The target is a DUF5753 domain-containing protein from Streptosporangiaceae.

Target sequence: MAVLHPRRVAWEGARIFVVAAKSDAYPWLSENVGHYLGIMYQLQLSETRLRLQAETGAAAAETAYEEVGAWRARLDDLLDTHPGTASILTQLITETTARLP

Starting nanobody, numbered sequentially along the chain: QVQLQESGGGLVQAGGSLRLSCAASGYTSDIFLMGWYRQAPGKEREFVAAILTGYLTFYADSVKGRFTISRDNAKNTVYLQMNSLKPEDTAVYYCAALTVGDERKRYWGQGTQVTVSS

In silico complex, binder last:
Amino acid sequence: MAVLHPRRVAWEGARIFVVAAKSDAYPWLSENVGHYLGIMYQLQLSETRLRLQAETGAAAAETAYEEVGAWRARLDDLLDTHPGTASILTQLITETTARLP
Amino acid sequence: QVQLQESGGGLVQAGGSLRLSCAASGYTSDIFLMGWYRQAPGKEREFVAAILTGYLTFYADSVKGRFTISRDNAKNTVYLQMNSLKPEDTAVYYCAALTVGDERKRYWGQGTQVTVSS
């Protein structure tokens, strides 16, 4: 796996969390986010899923874009305050990607 | 930065099909979402379809079931397969790309005309 800059890890994490929130990978991702990153992030991921499920069409596309921005900010902050989580987050990205179609 | 080039527009009879392409170039690694909007004469630009990285797709109700958006990530190209075309689909179709990199930006192509005759 390629080594990513912390900002790039936050970008990829945000993309994958939003994409996976509506996918069959969600239960696995939700459990592991809660275990490795904490309950607050797990709850925020569940909110992302609910928002995406509540909308269709243009509204859902805009919500997905908003949620990616919010997750990038959360993950940037996480990596700024706890840089050691970069390896854990990279692993979550890799494992989640493998579970997407 | 990001440049978008649409192709595949043209004149087609009602009930026919067209396939639009949009190729992205420049700093494309940051593109999160690509999609299509359209604007008919005298109307506001409206959403048609969008695709996130890979497989999450969104469609306007008016095109659902008739149009299919897809993406070739290796080529940074998005396609819009338009089937069962109606005169109401006549519009200029614009490709859009949204980035999530260092700045969140929306980029537009120049547009490609689709005309559906009855």
């Amino acid at each position: 796996m390629a080594v990513l800059h912390p900002r790039r890890v936050a970008w990829e994490g945000a993309r994958i969390f939003v994409v996976a929130a509506k996918s069959d990978a969600y239960p696995w991702l939700s459990e592991n986010v809660g275990h490795y990153l904490g309950i607050m992030y797990q709850l925020q991921l569940s909110e992302t899923r609910l928002r995406l499920q509540a909308e269709t069409g243009a509204a859902a596309a805009e919500t997905a874009y908003e949620e990616v921005g919010a997750w990038r900010a959360r993950l940037d902050d996480l990596l700024d305050t706890h840089p050691g989580t970069a390896s854990i987050l990279t692993q979550l990205i890799t494992e989640t990607t493998a579970r997407l179609p | 930065q990001v440049q978008l080039q649409e192709s595949g527009g043209g004149l087609v009879q009602a009930g026919g099909s067209l396939r639009l392409s949009c190729a992205a170039s420049g700093y494309t690694s940051d593109i999160f979402l690509m999609g299509w909007y359209r604007q008919a004469p005298g109307k506001e630009r409206e959403f048609v379809a969008a695709i996130l990285t890979g497989y999450l797709t969104f469609y306007a109700d008016s095109v659902k079931g008739r149009f299919t958006i897809s993406r070739d990530n290796a080529k940074n190209t998005v396609y819009l397969q338009m089937n069962s075309l109606k005169p109401e689909d006549t519009a200029v179709y614009y490709c859009a790309a949204l980035t999530v990199g260092d700045e969140r930006k929306r980029y537009w192509g120049q547009g490609t005309q689709v005309t559906v005759s009855s």

All structures and binding effects described here come from computer predictions rather than experiments.

## Positions 58 and 101

Problem: What happens if the nanobody's Phe58, in CDR2, changes to Ser and its Gly101, in CDR3, to Glu?

Solution: Computed binding goes down sharply, and the mutant has no reliable pose. In the starting design, Phe58 lies against the target's Ala60 and Ala61, while the Gly101 backbone hydrogen-bonds to the target's Arg72. Serine gives up a broad nonpolar face, and glutamate restricts a flexible backbone, so either could be responsible. The starting design remains the parent sequence.

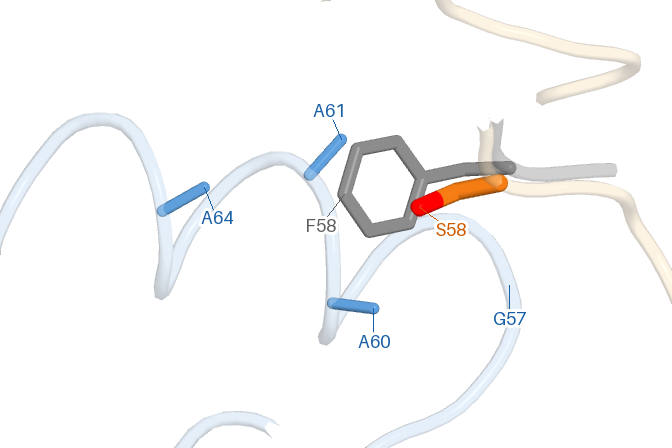
Phe58 to Ser near the target's Gly57, Ala60, Ala61 and Ala64, with the old side chain in gray, the new one in orange and target residues in blue. The close-ups each come from a single predicted structure, whose polar contacts are dashed; the text follows the consensus of the predictions, so the two can differ.

## Positions 32, 58 and 101

Problem: What about Phe32 to Tyr in CDR1, together with Phe58 to Gln and Gly101 to Gln?

Solution: This is predicted to be very harmful, and the model finds no convincing placement. Phe32 rests against the target's Arg15, Ala64, Tyr65 and Val68, where an added hydroxyl may be hard to accommodate. Phe58 and Gly101 are also replaced again, so the cause is unclear. The mutant is dropped.

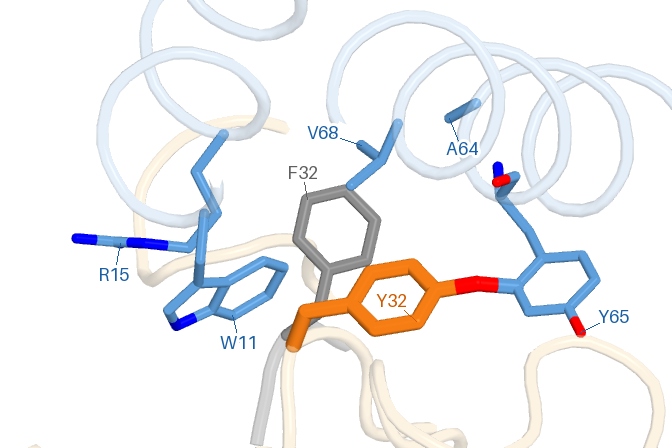
Phe32 to Tyr beside the target's Trp11, Arg15, Ala64, Tyr65 and Val68.

## Positions 53, 98 and 100

Problem: How does the nanobody fare with Thr53 to Asp in CDR2, plus Leu98 to Asp and Val100 to Leu in CDR3?

Solution: Computed binding goes up. Thr53 only grazes the target's Arg15 and Val19, whereas the negatively charged Asp53 forms a salt bridge with Arg15. The longer Leu100 keeps valine's contacts with the target's Tyr65, Val68 and Arg72 and also reaches Trp11 and Gly69. Asp98 sits against Tyr65, as leucine does.

Elsewhere, the nanobody's Leu56 meets the target's Lys22, and Phe58 extends to Ala64. The salt bridge and broader packing are both plausible explanations, though their effects cannot be separated. All three mutations enter the parent sequence.

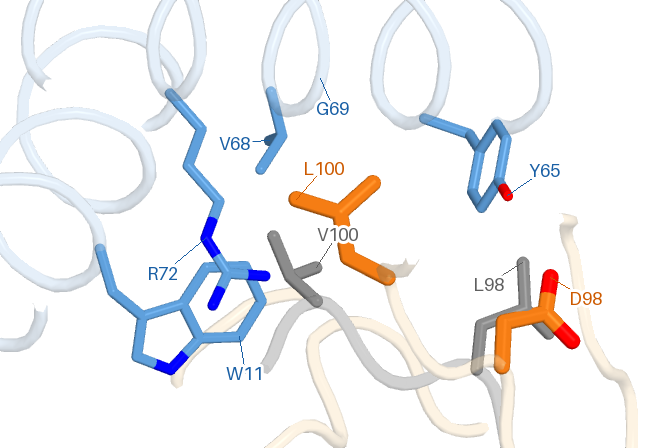
Val100 to Leu and Leu98 to Asp with the target's Trp11, Tyr65, Val68, Gly69 and Arg72.

## Position 99

Problem: Does it matter if CDR3 loses a methyl group through Thr99 to Ser?

Solution: The mutation is predicted to be helpful. In the current parent sequence, Thr99 hardly meets the target's Tyr65, but Ser99 makes a backbone hydrogen bond to it. Threonine makes that bond in the starting design too, so serine may simply let the loop settle more easily. The gain comes even though the nanobody's Leu52 leaves the target's Val19 and its Arg106 loses a salt bridge to Glu62. Ser99 is kept.

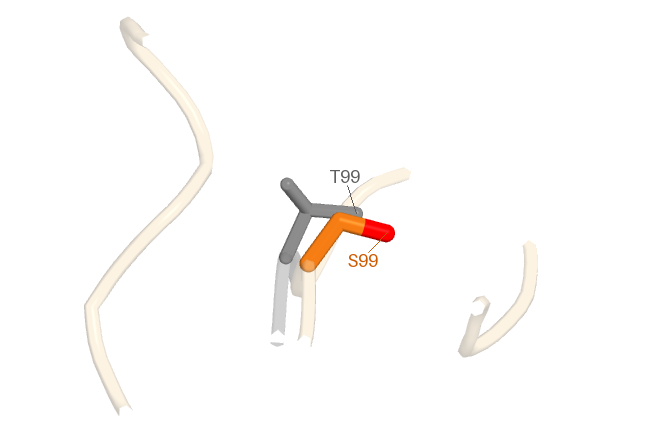
Thr99 to Ser, with no target residue near enough to be drawn.

## Positions 32 and 105

Problem: What follows from Phe32 to Val in CDR1 and Lys105 to Arg in CDR3?

Solution: Computed binding rises a great deal. Val32 touches the same target residues that Phe32 does in the parent sequence: Trp11, Tyr65 and Val68. The neighboring Leu33 gains contact with the target's Ala61, which suggests that a smaller side chain lets CDR1 sit closer. Lys105 has no lasting contact, and Arg105 just brushes Tyr65. Both mutations are carried forward.

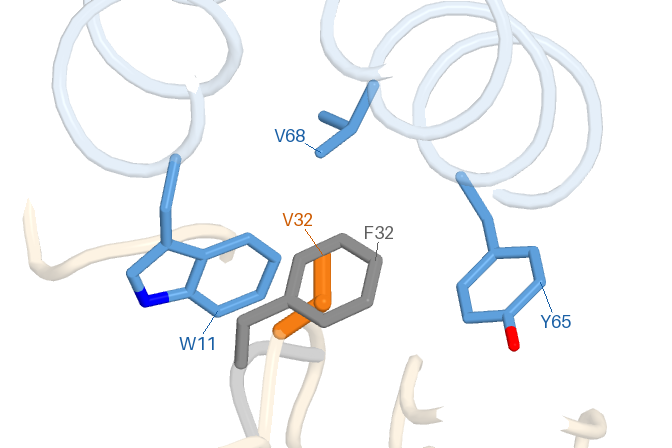
Phe32 to Val among the target's Trp11, Tyr65 and Val68.

## Position 105

Problem: What does the reversal, Arg105 to Lys, do on its own?

Solution: It is predicted to be harmless, with no real gain either. Both positively charged side chains only skim the target's Tyr65. Since this mutant retains Val32, the preceding improvement can be traced to Phe32 to Val. The parent sequence keeps Arg105.

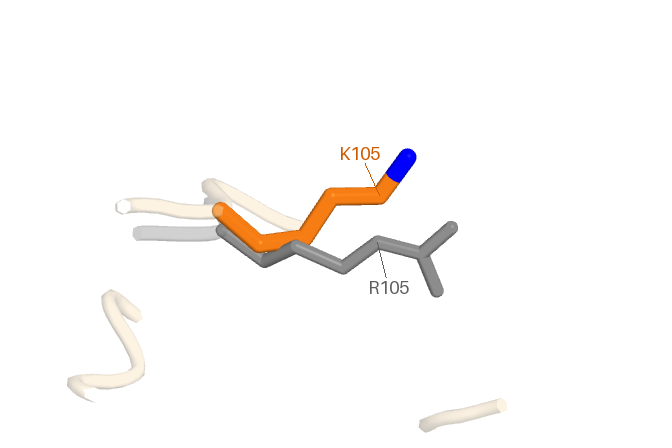
Arg105 to Lys, with no target residue within drawing range.

## Positions 52, 99 and 101

Problem: How do Leu52 to Pro in CDR2, and Ser99 to Ala and Gly101 to Ser in CDR3, work together?

Solution: Computed binding falls steeply, and no dependable pose emerges. In the parent sequence, Leu52 touches the target's Ala64, Ser99 bonds to Tyr65 through its backbone, and Gly101 lightly touches Arg72. Proline and the loss of glycine both restrict backbone shape, so either loop could be distorted. None of the mutations is kept.

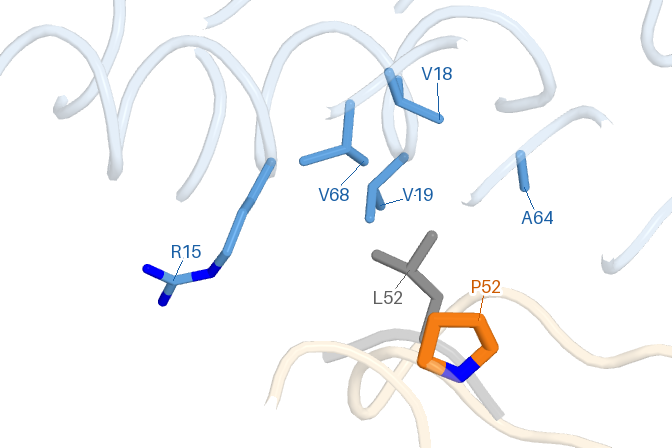
Leu52 to Pro, with the mutant laid onto the parent's pose, near the target's Arg15, Val18, Val19, Ala64 and Val68.

## Positions 50, 56 and 58

Problem: What if CDR2 takes Ala50 to Gly, Leu56 to Tyr and Phe58 to Leu?

Solution: The set is predicted to be very harmful and is not adopted. Gly50 loses alanine's faint contact with the target's Ala61, while Tyr56 covers Val19 and Lys22 just as leucine does. Leu58 holds on to Ala60 and Ala61 but misses Ala64. The nanobody's Leu52 also leaves Ala64 for Val18 and Val19, and Leu33 picks up Tyr65. Uncovering Ala64 may be costly, but no single mutation can be blamed.

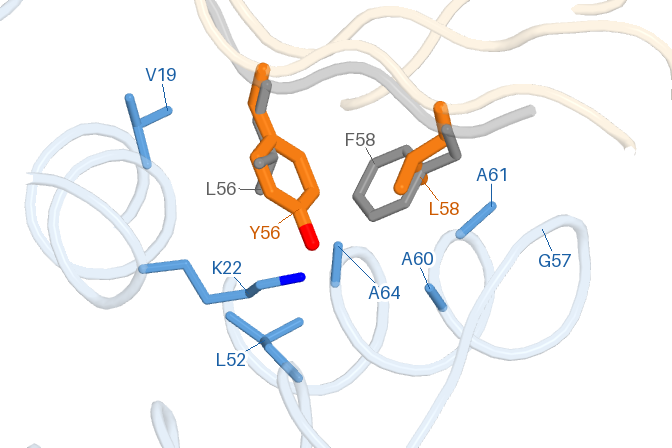
Leu56 to Tyr and Phe58 to Leu with the target's Val19, Lys22, Gly57, Ala60, Ala61 and Ala64.

## Position 33

Problem: What is the effect of Leu33 to Met in CDR1?

Solution: Computed binding holds steady. The longer, more flexible methionine keeps leucine's contact with the target's Ala61 and adds Tyr65. Either nonpolar side chain seems to fit, and the extra contact brings no evident benefit. Leu33 stays.

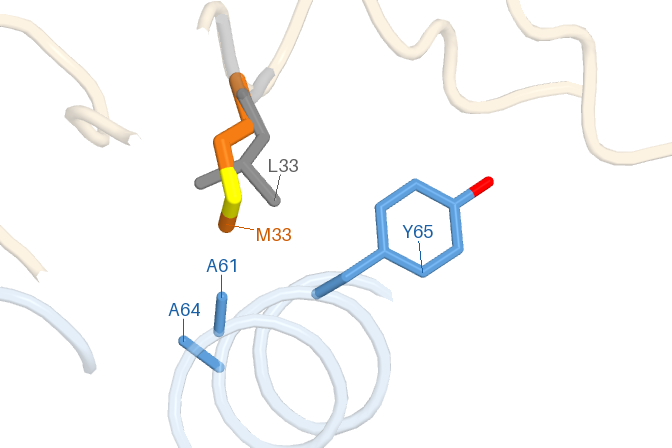
Leu33 to Met next to the target's Ala61, Ala64 and Tyr65.

## Position 100

Problem: How does CDR3 respond to a charge, with Leu100 to Glu?

Solution: The swap is predicted to be harmless. Glu100 loses leucine's packing against the target's Tyr65 and Val68, but retains Trp11, Gly69 and the backbone hydrogen bond to Arg72. Meanwhile, the nanobody's Asp30 forms a salt bridge with Arg72 and its Leu33 reaches Tyr65, which may offset the loss. The parent sequence is unchanged.

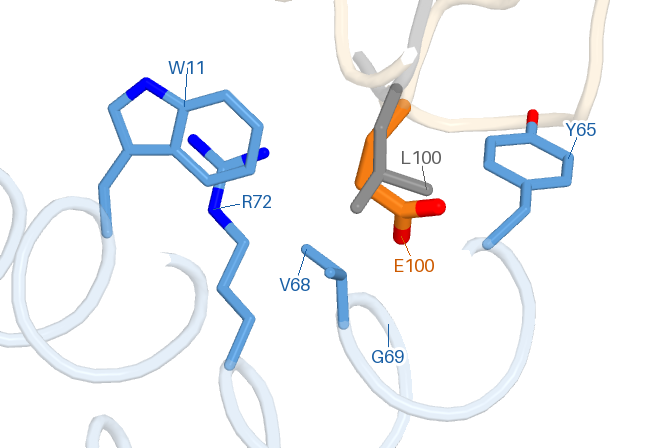
Leu100 to Glu with the target's Trp11, Tyr65, Val68, Gly69 and Arg72.

## Positions 56 and 104

Problem: What comes of pairing Leu56 to Trp in CDR2 with Arg104 to Asp in CDR3?

Solution: Computed binding goes down. Trp56 keeps the target's Val19 and Lys22, adds Ser23 and hydrogen-bonds to the Val19 backbone, but the nanobody's Leu52 loses Ala64. Arg104 forms a salt bridge with the target's Glu62 and leans on Tyr65, and Asp104 does neither.

The nanobody's Arg105 takes over the bridge to Glu62, Asp30 pairs with Arg72, and Leu33 meets Tyr65. Even so, a negative charge near Glu62 may be unfavorable, or the bulky tryptophan may displace CDR2. The pair is set aside.

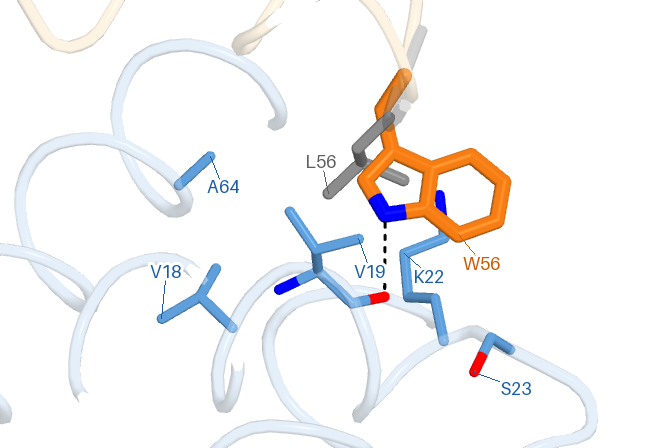
Leu56 to Trp beside the target's Val18, Val19, Lys22, Ser23 and Ala64.

## A smaller residue at 52

Problem: What does Leu52 to Thr do by itself?

Solution: This one mutation is predicted to be very harmful. Leucine touches the target's Ala64, while the shorter, more polar threonine makes no stable contact, and the nanobody shifts. Its Tyr55 comes away from the target's Val19 and Leu100, and its own Leu100 loses Val68, although Leu33 gains Tyr65. Leu52 appears to help position the whole interface, and it is retained.

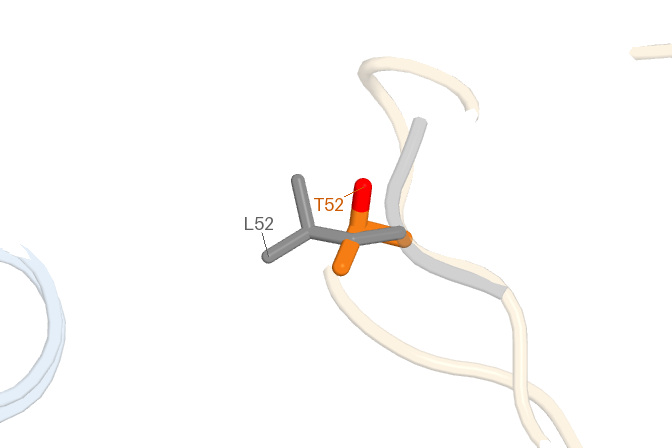
Leu52 to Thr, with the old binder laid onto the new pose and no target residue close enough to show.

## A larger residue at 52

Problem: And what about Leu52 to Tyr?

Solution: Computed binding drops, though less than with threonine. Tyr52 keeps the target's Ala64, adds Val18, Val19 and Val68, and hydrogen-bonds to the Arg15 backbone. However, the nanobody's Val32 loses Val68, and Asp53 no longer packs against Arg15. The ring probably crowds its neighbors, so leucine, which stays, seems the better size.

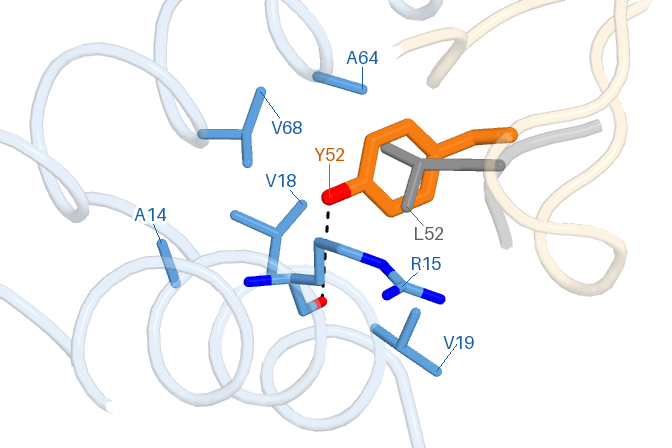
Leu52 to Tyr among the target's Ala14, Arg15, Val18, Val19, Ala64 and Val68.

## Positions 30, 58 and 99

Problem: What is the result of Asp30 to His in CDR1, along with Phe58 to Ala and Ser99 to Thr?

Solution: The combination is predicted to be harmful and is discarded. His30, like aspartate, only brushes the target's Trp11, and Thr99 preserves the backbone bond to Tyr65. Ala58 merely grazes Gly57, Ala60 and Ala61, in place of phenylalanine's close packing. The nanobody's Leu56 trades Lys22 for Val18, Leu52 gains Val19, and Leu33 gains Tyr65. Losing the ring is a likely cost, though the mutant also undoes the helpful Ser99.

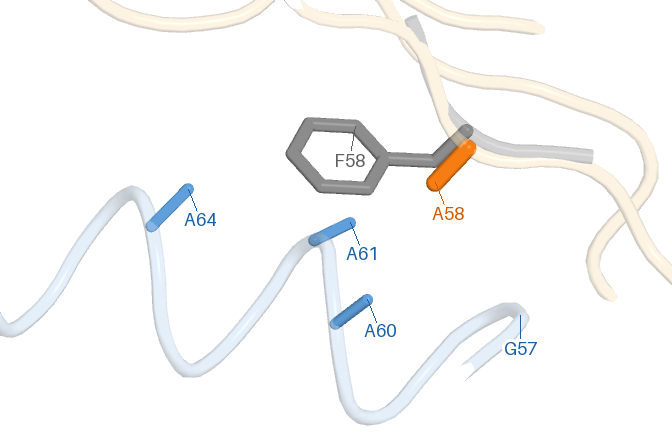
Phe58 to Ala facing the target's Gly57, Ala60, Ala61 and Ala64.

## Positions 53 and 58

Problem: How does CDR2 take Asp53 to Leu with Phe58 to His?

Solution: Computed binding goes down a long way. Leu53 lies against the target's Arg15, Ile16 and Val19 but cannot form aspartate's salt bridge. The smaller, more polar His58 reaches Ala60 and Ala61 but not Ala64. Once again, the nanobody's Leu52 moves from Ala64 to Val18 and Val19, and Leu33 gains Tyr65. The lost charge pair and the thinner cover over Ala64 may both matter. Neither mutation is kept.

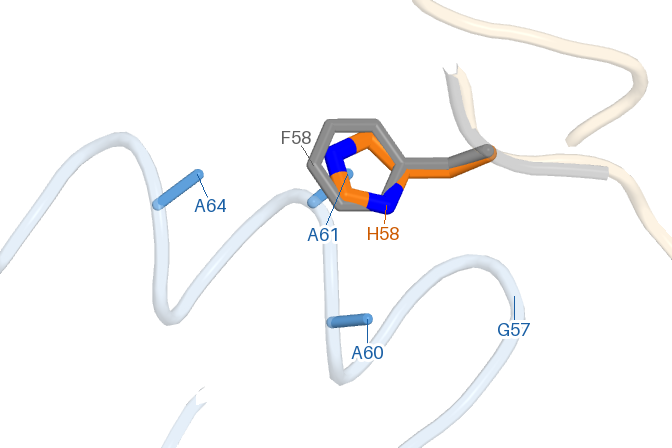
Phe58 to His facing the target's Gly57, Ala60, Ala61 and Ala64.

## Positions 33, 104 and 105

Problem: What happens with Leu33 to Met, Arg104 to Pro and Arg105 to Ser?

Solution: Together they are predicted to be harmless. Met33 extends from the target's Ala61 to Ala64 and Tyr65, and Ser105 skims Tyr65 as arginine does. Pro104 gives up both the Glu62 salt bridge and the Tyr65 packing, while the nanobody's Asp30 gains a bridge to Arg72. Arg104 thus appears dispensable, at least in this combination. The parent sequence stands.

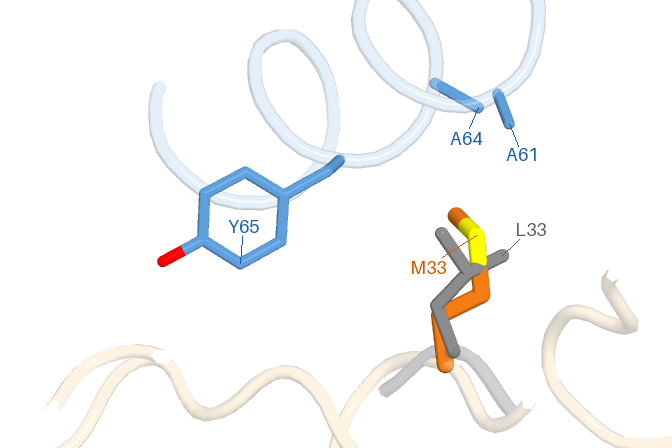
Leu33 to Met with the target's Ala61, Ala64 and Tyr65.

## What the predictions favor

The best design carries Phe32 to Val, Thr53 to Asp, Leu98 to Asp, Thr99 to Ser, Val100 to Leu and Lys105 to Arg. Its computed binding is far better than that of the starting design, and its interface is modelled with confidence.

Final sequence: QVQLQESGGGLVQAGGSLRLSCAASGYTSDIVLMGWYRQAPGKEREFVAAILDGYLTFYADSVKGRFTISRDNAKNTVYLQMNSLKPEDTAVYYCAADSLGDERRRYWGQGTQVTVSS

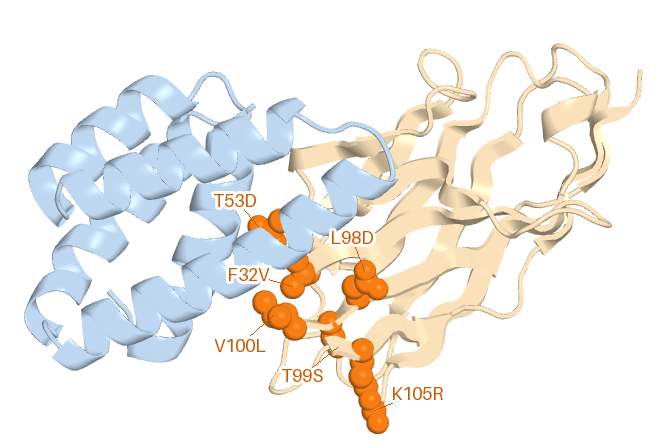
The final complex, with the target in pale blue, the nanobody in pale orange and side chains that differ from the start as orange spheres.

The predictions favor well-sized nonpolar side chains along the target helix that runs through Ala60, Ala61, Ala64, Tyr65 and Val68. On the nanobody, that means a compact valine at 32, leucine at 52, phenylalanine at 58, and leucine or methionine at 33. Framework Phe47 covers the target's Gly57, Ala58 and Ala61, while Tyr55 and Leu56 lie against its Val19.

Among polar features, the favored design has Asp53 opposite the target's Arg15, Asp98 against Tyr65, a small serine at 99, and backbone hydrogen bonds from positions 99 and 100 to Tyr65 and Arg72. Positions 100 and 105 tolerate varied side chains, and the Arg104 salt bridge seems optional.

The clearest thing to avoid is a shorter polar residue or a bulky ring in place of Leu52. Replacing Phe58 or Gly101 also lowers computed binding in every mutant tried, though always alongside other mutations. Extra contacts alone are a poor guide, since the predictions favor side chains that fit without displacing their neighbors.